A tyrosine on a surface loop is the landmark of this site on Fucolectin-1, a protein from oysters (Ostreidae). Its aromatic ring lies among several residues of an 88-residue minibinder, with a cluster of charged target side chains close by. Every structure and every effect on binding described here is predicted by computation, not measured.

Target sequence: MPGTNIPTDVCCTLREVQTNLKHFKKKTIASTIQYKVKALPVLSDIALGKPAAQSSMYLNYAAESAVDGNRGTDIIQDLCSHTDTSDTNPWWRVDLEAVYSITMVRILNRGMDIYGIDVSDRLRDVTVTVGLTESDINTPCGFFAGPGSLSQLVAIDCPTSPFGRYVQISMTTEYLSLCEVDVFGVKV

Starting binder: MSKHQPIPEGSSPAEIAAYEDFGKSYDPMVADMQKDIKKARAAGDKKKKAKLKKKYKKKLEKLIKDFNKKYGIELSLNMPPFHMILHM

Backbone model:
């Protein structure tokens, strides 16, 4: 078997991987033999466990609760992040601790709490920006007009794949609350 | 059983009955408030939202006052879920 070994490439969806495997099998037929399947990196959330901050805090709903891996959406039981009630231009940010090309951000929205309250629609007009320094997180990544729905996992593409170490989520209305934030990108 | 005021664990039968009675007035008020506030938020109407919060605060104060008098239980606006509802 030749050692043409298999270049690795951009991360793929499951469907793209399967398509590549089919193409590869077609090529390995007669001679004893050849193989080109690329080993593709699995996308993983690069924000998990990273330092987080927010513009303000309601009660004890700290910024770190959005990156702690707890994907529960009842803020009372599961502790999501939540900015203060007087904060009308709230933001939340994470320090990825290295520079990445950021390709997508996902936001896990609030669900129904034990008091039967639905405020999922507060997630609206959500701006995602990235930056190389904490003082300048202004490069556009994506936008979600909303309103959000109960426990919605909102996927926000960053079509320009900007370089950033910091990812910031902001709104122009009060009550930014994030039950989890997933960040996807390729380390530079 | 009240949809928006869960009965505390360990409540006596008398307390359970009192909270169920409270829920008959409280649950419809919360439903109305959610509907009104969601509509105002969708419209971006900050003035209407503030007016609605004031309206429902007064209604909740009356419900709590009437409940406390009737049952001798001391609910207050600062307790969950009332505090959270007033910031809906």
């Amino acid at each position: 078997m030749p050692g043409t070994n298999i270049p690795t490439d951009v991360c793929c969806t499951l469907r793209e991987v399967q398509t590549n495997l089919k193409h590869f099998k077609k090529k390995t037929i007669a001679s004893t033999i050849q193989y080109k399947v690329k080993a593709l990196p699995v996308l993983s959330d690069i924000a998990l466990g990273k330092p987080a901050a927010q513009s303000s805090m309601y009660l004890n709903y700290a910024a770190e609760s959005a990156v702690d891996g707890n994907r529960g959406t009842d803020i009372i039981q599961d502790l999501c992040s939540h900015t203060d009630t007087s904060d009308t231009n709230p933001w939340w940010r994470v320090d990825l601790e290295a520079v990445y090309s950021i390709t997508m951000v996902r936001i896990l929205n609030r669900g129904m709490d034990i008091y039967g309250i639905d405020v999922s629609d507060r997630l609206r007009d959500v701006t995602v920006t990235v930056g190389l320094t904490e003082s300048d997180i202004n490069t556009p990544c994506g936008f979600f007009a909303g309103p959000g729905s109960l426990s919605q996992l909102v996927a926000i593409d960053c079509p320009t794949s900007p370089f950033g170490r910091y990812v910031q989520i902001s709104m122009t209305t009060e009550y930014l609350s994030l039950c989890e934030v997933d960040v996807f990108g390729v380390k530079v | 059983m009240s949809k928006h005021q869960p009965i505390p664990e360990g409540s006596s039968p008398a307390e359970i009955a009192a909270y169920e009675d409270f829920g008959k007035s409280y649950d419809p008020m919360v439903a109305d408030m959610q509907k009104d506030i969601k509509k105002a938020r969708a419209a971006g109407d900050k003035k209407k939202k503030a007016k609605l919060k004031k309206k429902y605060k007064k209604k909740l104060e009356k419900l709590i006052k009437d409940f406390n008098k009737k049952y001798g239980i001391e609910l207050s606006l600062n307790m969950p879920p009332f505090h959270m509802i007033l910031h809906m």

The tyrosine is the target's Y115, which meets binder residues P6, P80, P81 and M84. The binder's first helix faces target D118, D121, R122 and R124, and its second reaches E174 and Y175. Each design mutates the parent sequence, meaning the best one so far, and is compared with it.

## Design 1: R41K

R41K comes out far behind in the prediction. The binder's R41, in the first helix, forms a salt bridge with target D121 and lies against R122 and R124, despite the like charge of R122. With lysine, no reliable binding pose emerges. Positive charge alone therefore seems insufficient, and arginine's broad, flat guanidinium group may matter.

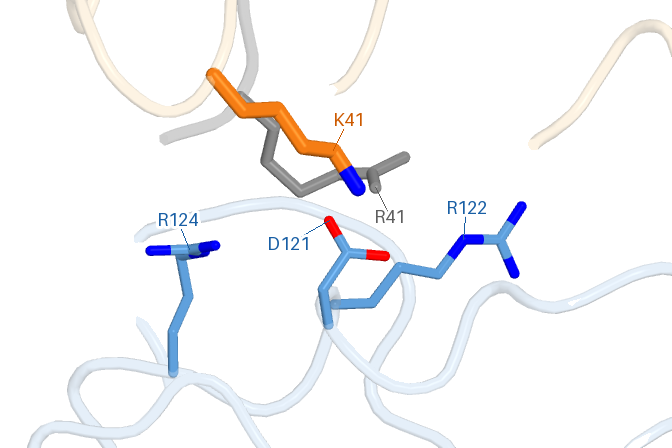
R41K overlaid on the parent's pose near target D121, R122 and R124, with the old side chain gray, the new one orange and target residues blue. In every panel, a dashed line is a polar contact in that particular model; the text counts only contacts that most of the models share.

## Design 2: H4Q

H4Q is predicted to destabilize the complex greatly. In the binder's N-terminal loop, H4 hydrogen-bonds to the backbone of target Y115 and G116 and rests against G116. Glutamine can also form hydrogen bonds, but it is more flexible and lacks the ring, and the variant cannot be placed with confidence.

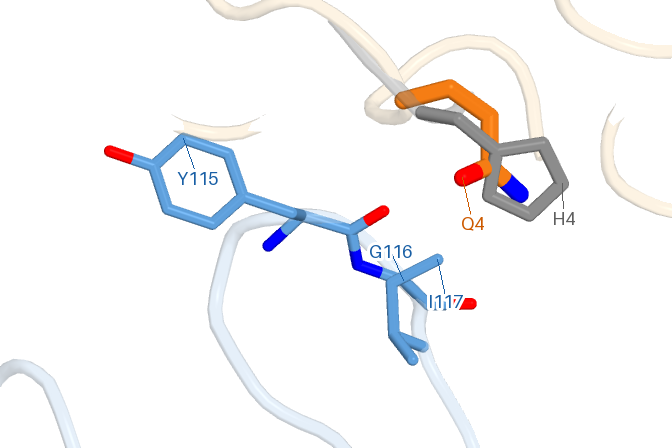
H4Q overlaid on the parent's pose, beside target Y115, G116 and I117.

## Design 3: M88A

With M88A, the modelled interaction gets much weaker. M88, the binder's last residue, makes hydrophobic contact with target I117. Alanine loses that contact, although its backbone hydrogen-bonds to target R122, and binder R41 also loses touch with target R124. A methyl group is probably too short to replace methionine here.

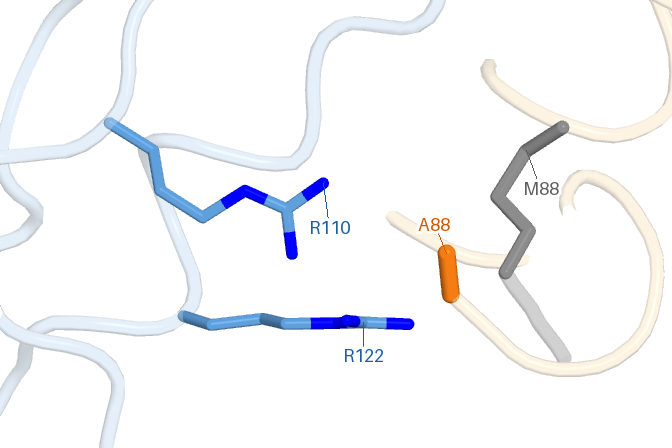
M88A with target R110 and R122, the old binder superimposed on the new pose.

## Design 4: H4N

The modelled interface deteriorates sharply with H4N. Asparagine can mimic one of histidine's ring nitrogens, yet the model finds no convincing arrangement to replace the parent's hold on target Y115 and G116. With both amides falling short, the shape of the imidazole ring looks important alongside its hydrogen bonding.

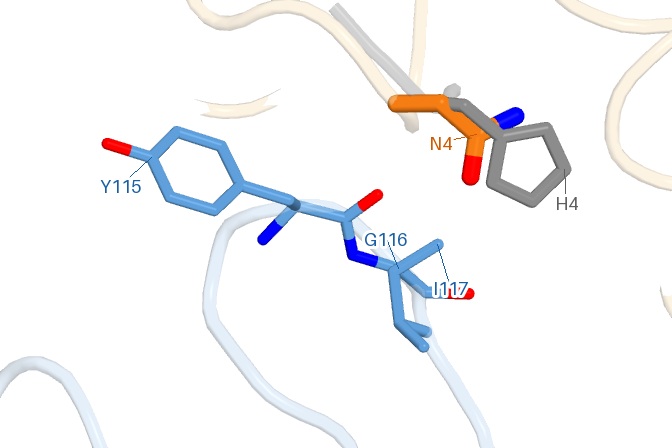
H4N beside target Y115, G116 and I117.

## Design 5: R41Y

R41Y falls a long way behind the parent in the prediction. Tyrosine offers a flat surface that could in principle stack against the target's arginines, but it cannot form the salt bridge to D121, and the binder's placement becomes uncertain. Taken with lysine, this suggests that the position needs charge and shape together.

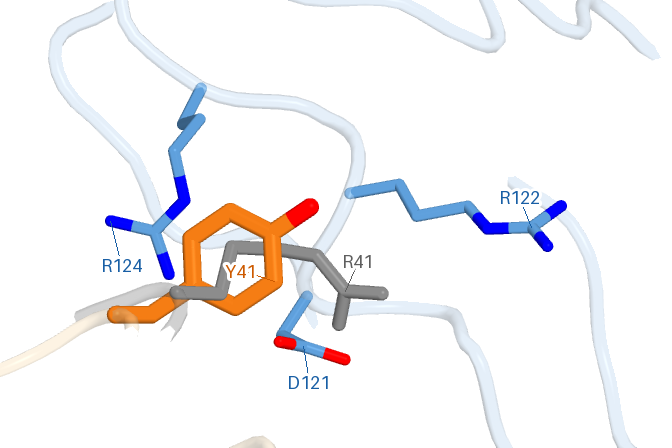
R41Y overlaid on the parent's pose, near target D121, R122 and R124.

## Design 6: M88Q

The modelled interaction gets weaker with M88Q. Glutamine trades methionine's contact with target I117 for one with V119, and its backbone hydrogen-bonds to R122. Elsewhere, binder K38 no longer nestles against target D121. Glutamine's length may explain why it costs less than alanine, but its polar tip seems a poor substitute beside I117.

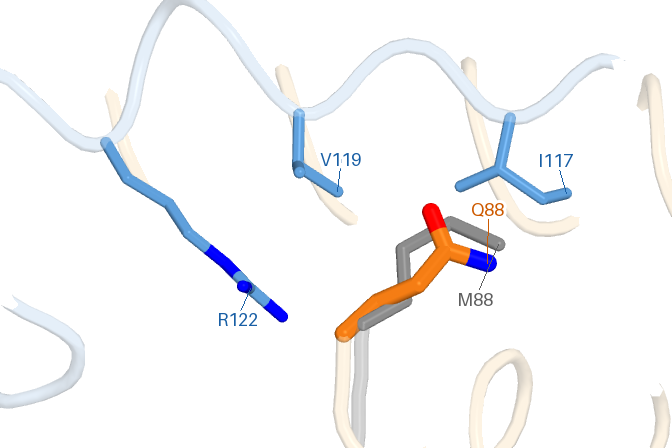
M88Q among target I117, V119 and R122.

## Design 7: A42D

A42D is predicted to be strongly destabilizing. The binder's A42, in the first helix, only grazes target R124. An aspartate might be expected to pair with that arginine, but no dependable pose is found. It could be repelled by target D121, compete for the neighbouring binder R41, or weaken the helix, since aspartate is a poorer helix former than alanine.

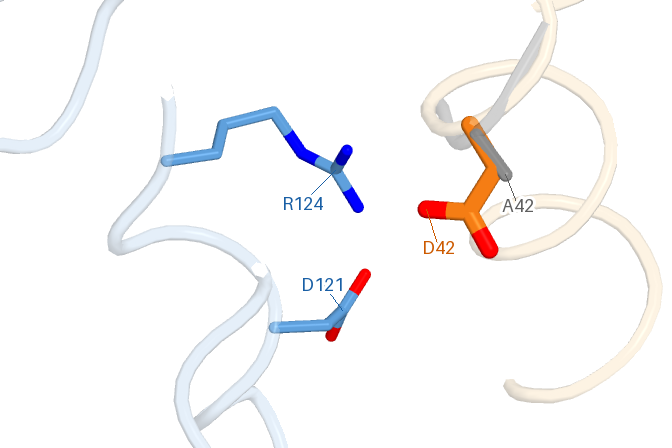
A42D overlaid on the parent's pose, near target D121 and R124.

## Design 8: K49E

K49E comes out behind in the prediction. K49, in the binder's second helix, forms a salt bridge with target E174. Reversing the charge removes that pairing, and the binder adopts a different pose in which E49 lies near another acid, target D78. Repulsion from E174 plausibly contributes to the move.

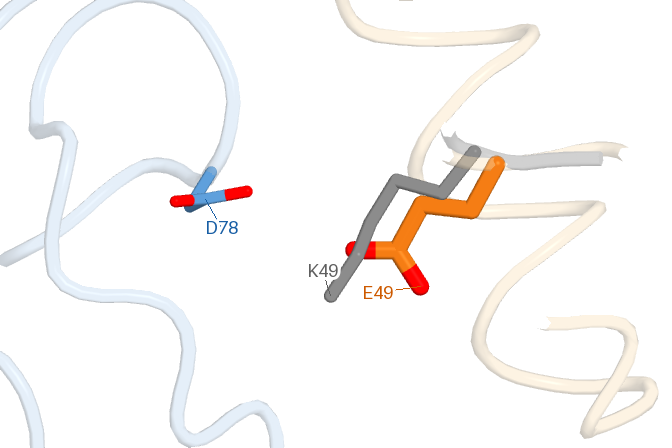
K49E near target D78, with the old binder superimposed on the new pose.

## Design 9: M88E

For M88E, the prediction is a much less stable complex. No trustworthy pose remains, so new contacts cannot be read. Glutamate is nearly the same shape as glutamine yet fares worse, which suggests that a negative charge is especially costly where methionine met the nonpolar target I117.

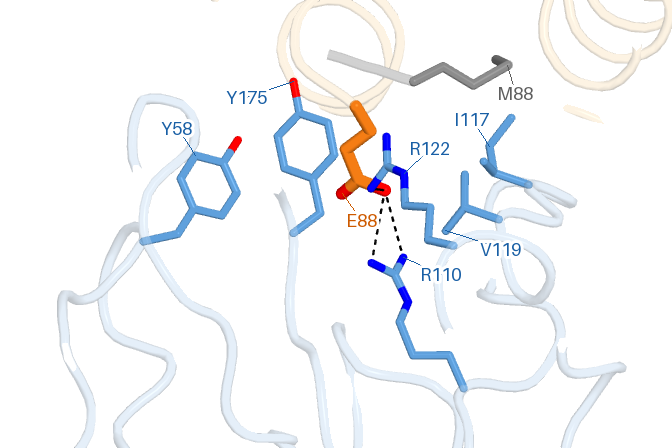
M88E with target Y58, R110, I117, V119, R122 and Y175.

## Design 10: H83D

With H83D, the modelled interface improves. H83, in the binder's third helix, hydrogen-bonds to target Y58 and sits against it, whereas aspartate makes no lasting contact with the target. The contacts do not explain the gain, though an effect on the binder's own short helix is possible. H83D is carried forward in the parent sequence.

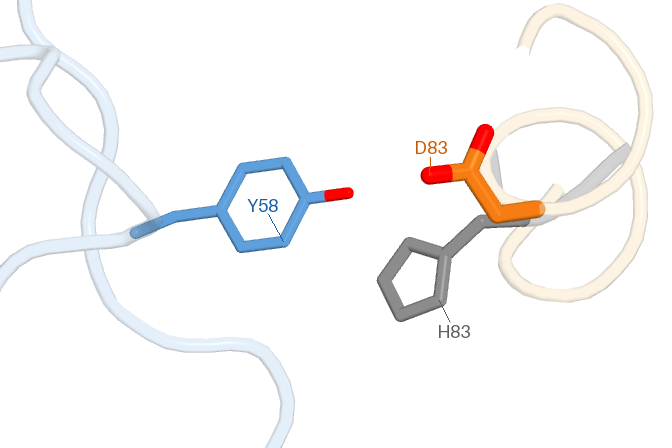
H83D beside target Y58.

## Design 11: P6I

P6I weakens the modelled interaction. In the binder's N-terminal loop, P6 lies against target Y115, a common pairing of proline with an aromatic ring. Isoleucine is hydrophobic too, but keeps no consistent contact, and binder H4 picking up contact with Y115 does not compensate. Proline's rigidity may help hold this loop in place.

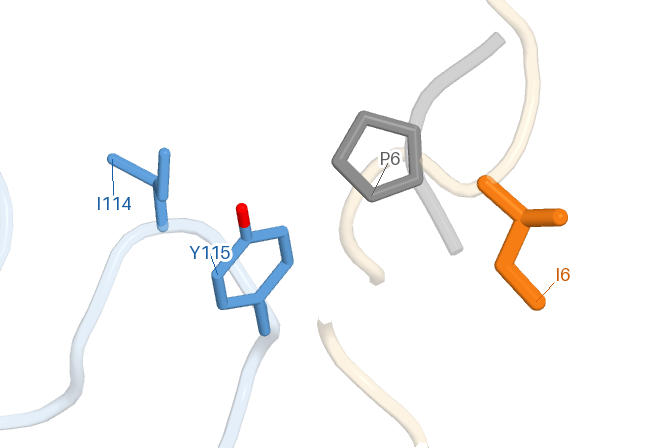
P6I near target I114 and Y115.

## Design 12: P81I

P81I is predicted to destabilize the complex severely. P81, in the binder's third helix, is another proline touching target Y115, and with isoleucine the model cannot settle on a pose. The branched side chain may fit the ring poorly, or the helix may depend on proline's constrained backbone.

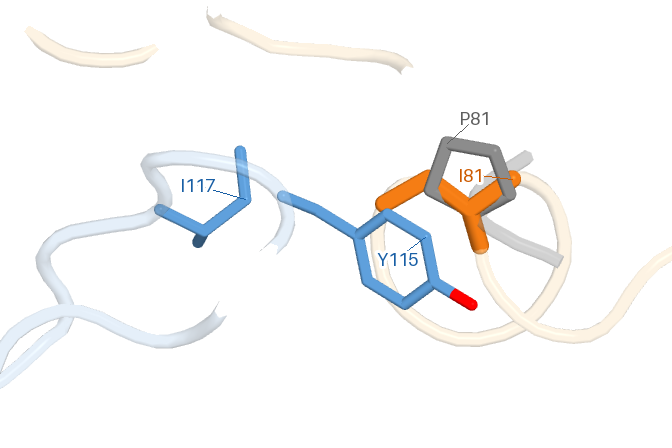
P81I overlaid on the parent's pose, near target Y115 and I117.

## Design 13: Q5F

Q5F comes out ahead in the prediction. This position lies between H4 and P6 in the binder's loop, and neither glutamine nor phenylalanine touches the target persistently. Direct contacts thus offer no explanation, though the larger ring might steady the loop that presents those neighbours. Q5F joins H83D in the parent sequence.

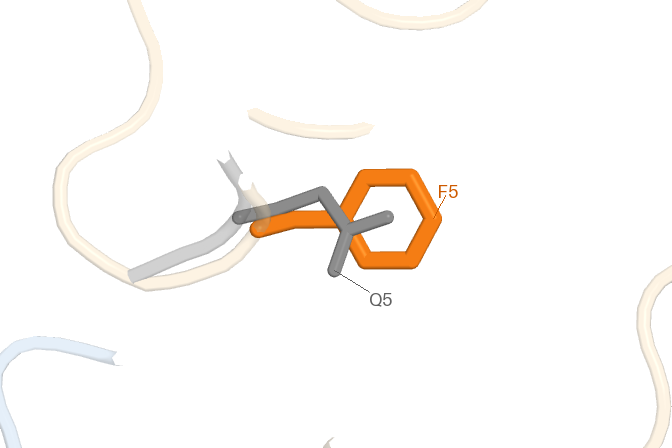
Q5F, with no target residue near enough to be drawn.

## Design 14: R41N

The modelled interaction becomes far weaker with R41N. Asparagine hydrogen-bonds to target D121 but gives up the salt bridge and the contacts with R122 and R124. Binder K49 also loses its bridge to target E174, and the backbone of binder M88 loses a hydrogen bond to target R122 that this parent has. Arginine may therefore help seat the wider interface, which fits the losses with lysine and tyrosine.

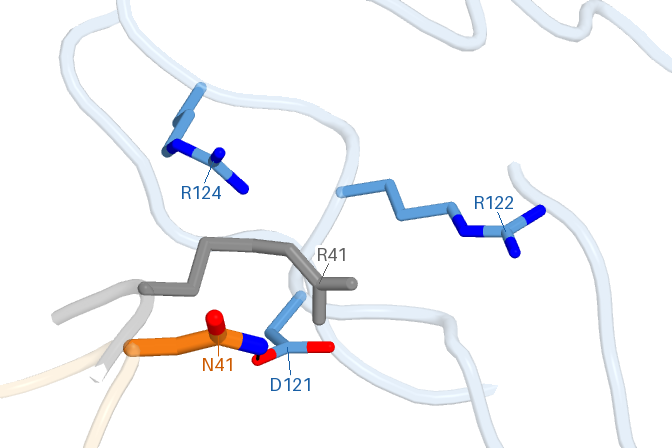
R41N beside target D121, R122 and R124.

## Design 15: K38N

K38N makes the modelled interface deteriorate greatly. From the binder's first helix, K38 lies along target D118 and D121, forms salt bridges with both and hydrogen-bonds to the D118 backbone. Asparagine only brushes these acids. Being short and neutral, it apparently lacks both the reach and the charge to engage them.

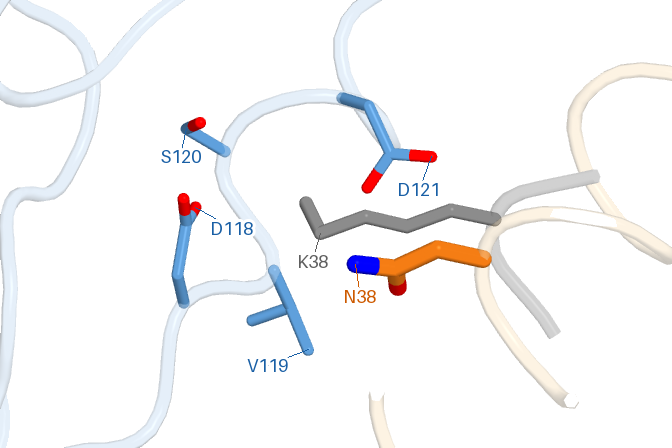
K38N next to target D118, V119, S120 and D121.

## Design 16: H87W

H87W trails the parent in the prediction. Like histidine, tryptophan at this position in the binder's third helix touches target T85 and keeps the backbone hydrogen bonds to R122 and Y175. The change appears elsewhere, as binder M84 loses contact with target Y115. The bulkier ring may nudge the helix without gaining anything itself.

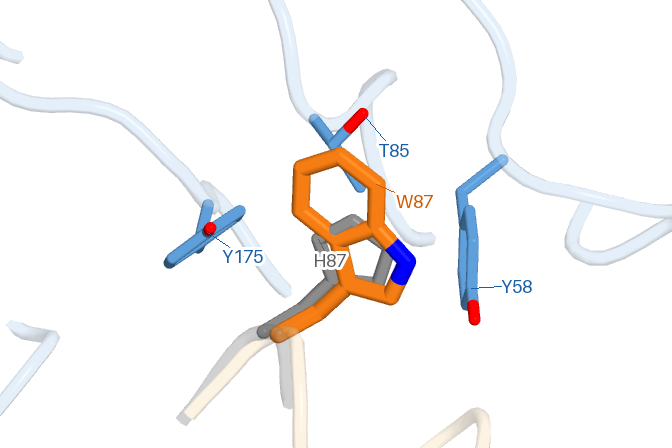
H87W among target Y58, T85 and Y175.

## Design 17: K49R

K49R leaves the modelled interaction essentially unchanged. Arginine preserves lysine's salt bridge with target E174, so either long, positive side chain seems adequate here, in contrast to position 41. The parent sequence keeps its lysine.

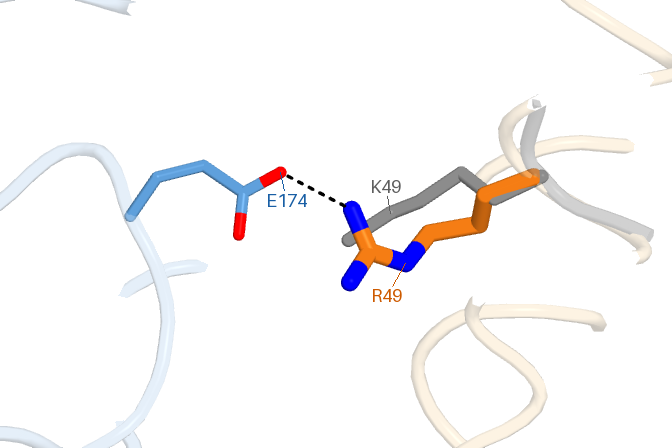
K49R beside target E174.

## The resulting binder

The best design overall is design 13, carrying Q5F/H83D. It comes out far ahead of the starting binder in the prediction, and its interface is modelled with confidence.

Final sequence: MSKHFPIPEGSSPAEIAAYEDFGKSYDPMVADMQKDIKKARAAGDKKKKAKLKKKYKKKLEKLIKDFNKKYGIELSLNMPPFDMILHM

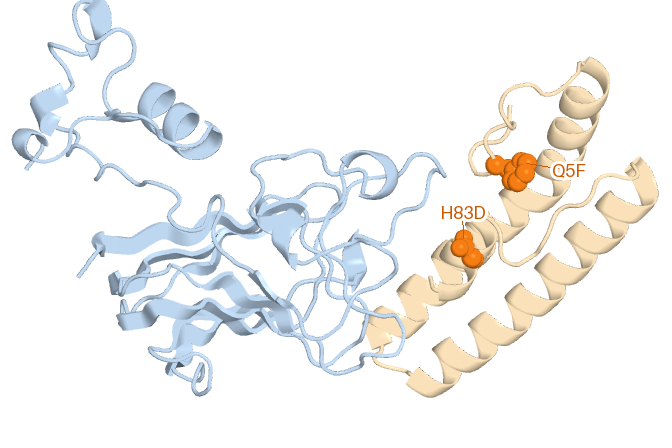
The whole final complex, with the target pale blue, the binder pale orange and the side chains changed by Q5F/H83D as orange spheres.

## What this target wants

Around target Y115 and G116, the predictions favor compact rings on the binder: histidine at 4 for hydrogen bonds to the target's backbone, and prolines at 6 and 81 against the tyrosine. Amides at 4 and isoleucine in place of either proline are best avoided.

At the charged patch, they favor a long, positive side chain at binder position 38 for target D118 and D121, and specifically arginine at 41 for D121, R122 and R124. Position 49 accepts lysine or arginine opposite target E174. Acids at binder positions 42 and 49 are disfavored.

Near the binder's C-terminus, the predictions prefer methionine at 88 against target I117 over small, polar or acidic replacements, and histidine over tryptophan at 87. Binder Q34, K53, M84 and I85 also contact the target, but their preferences are untested.

Finally, the predictions favor phenylalanine at binder position 5 and aspartate at 83, although neither holds a steady contact with the target. For this binder, the modelled gains come from keeping the central contacts intact and varying the residues beside them.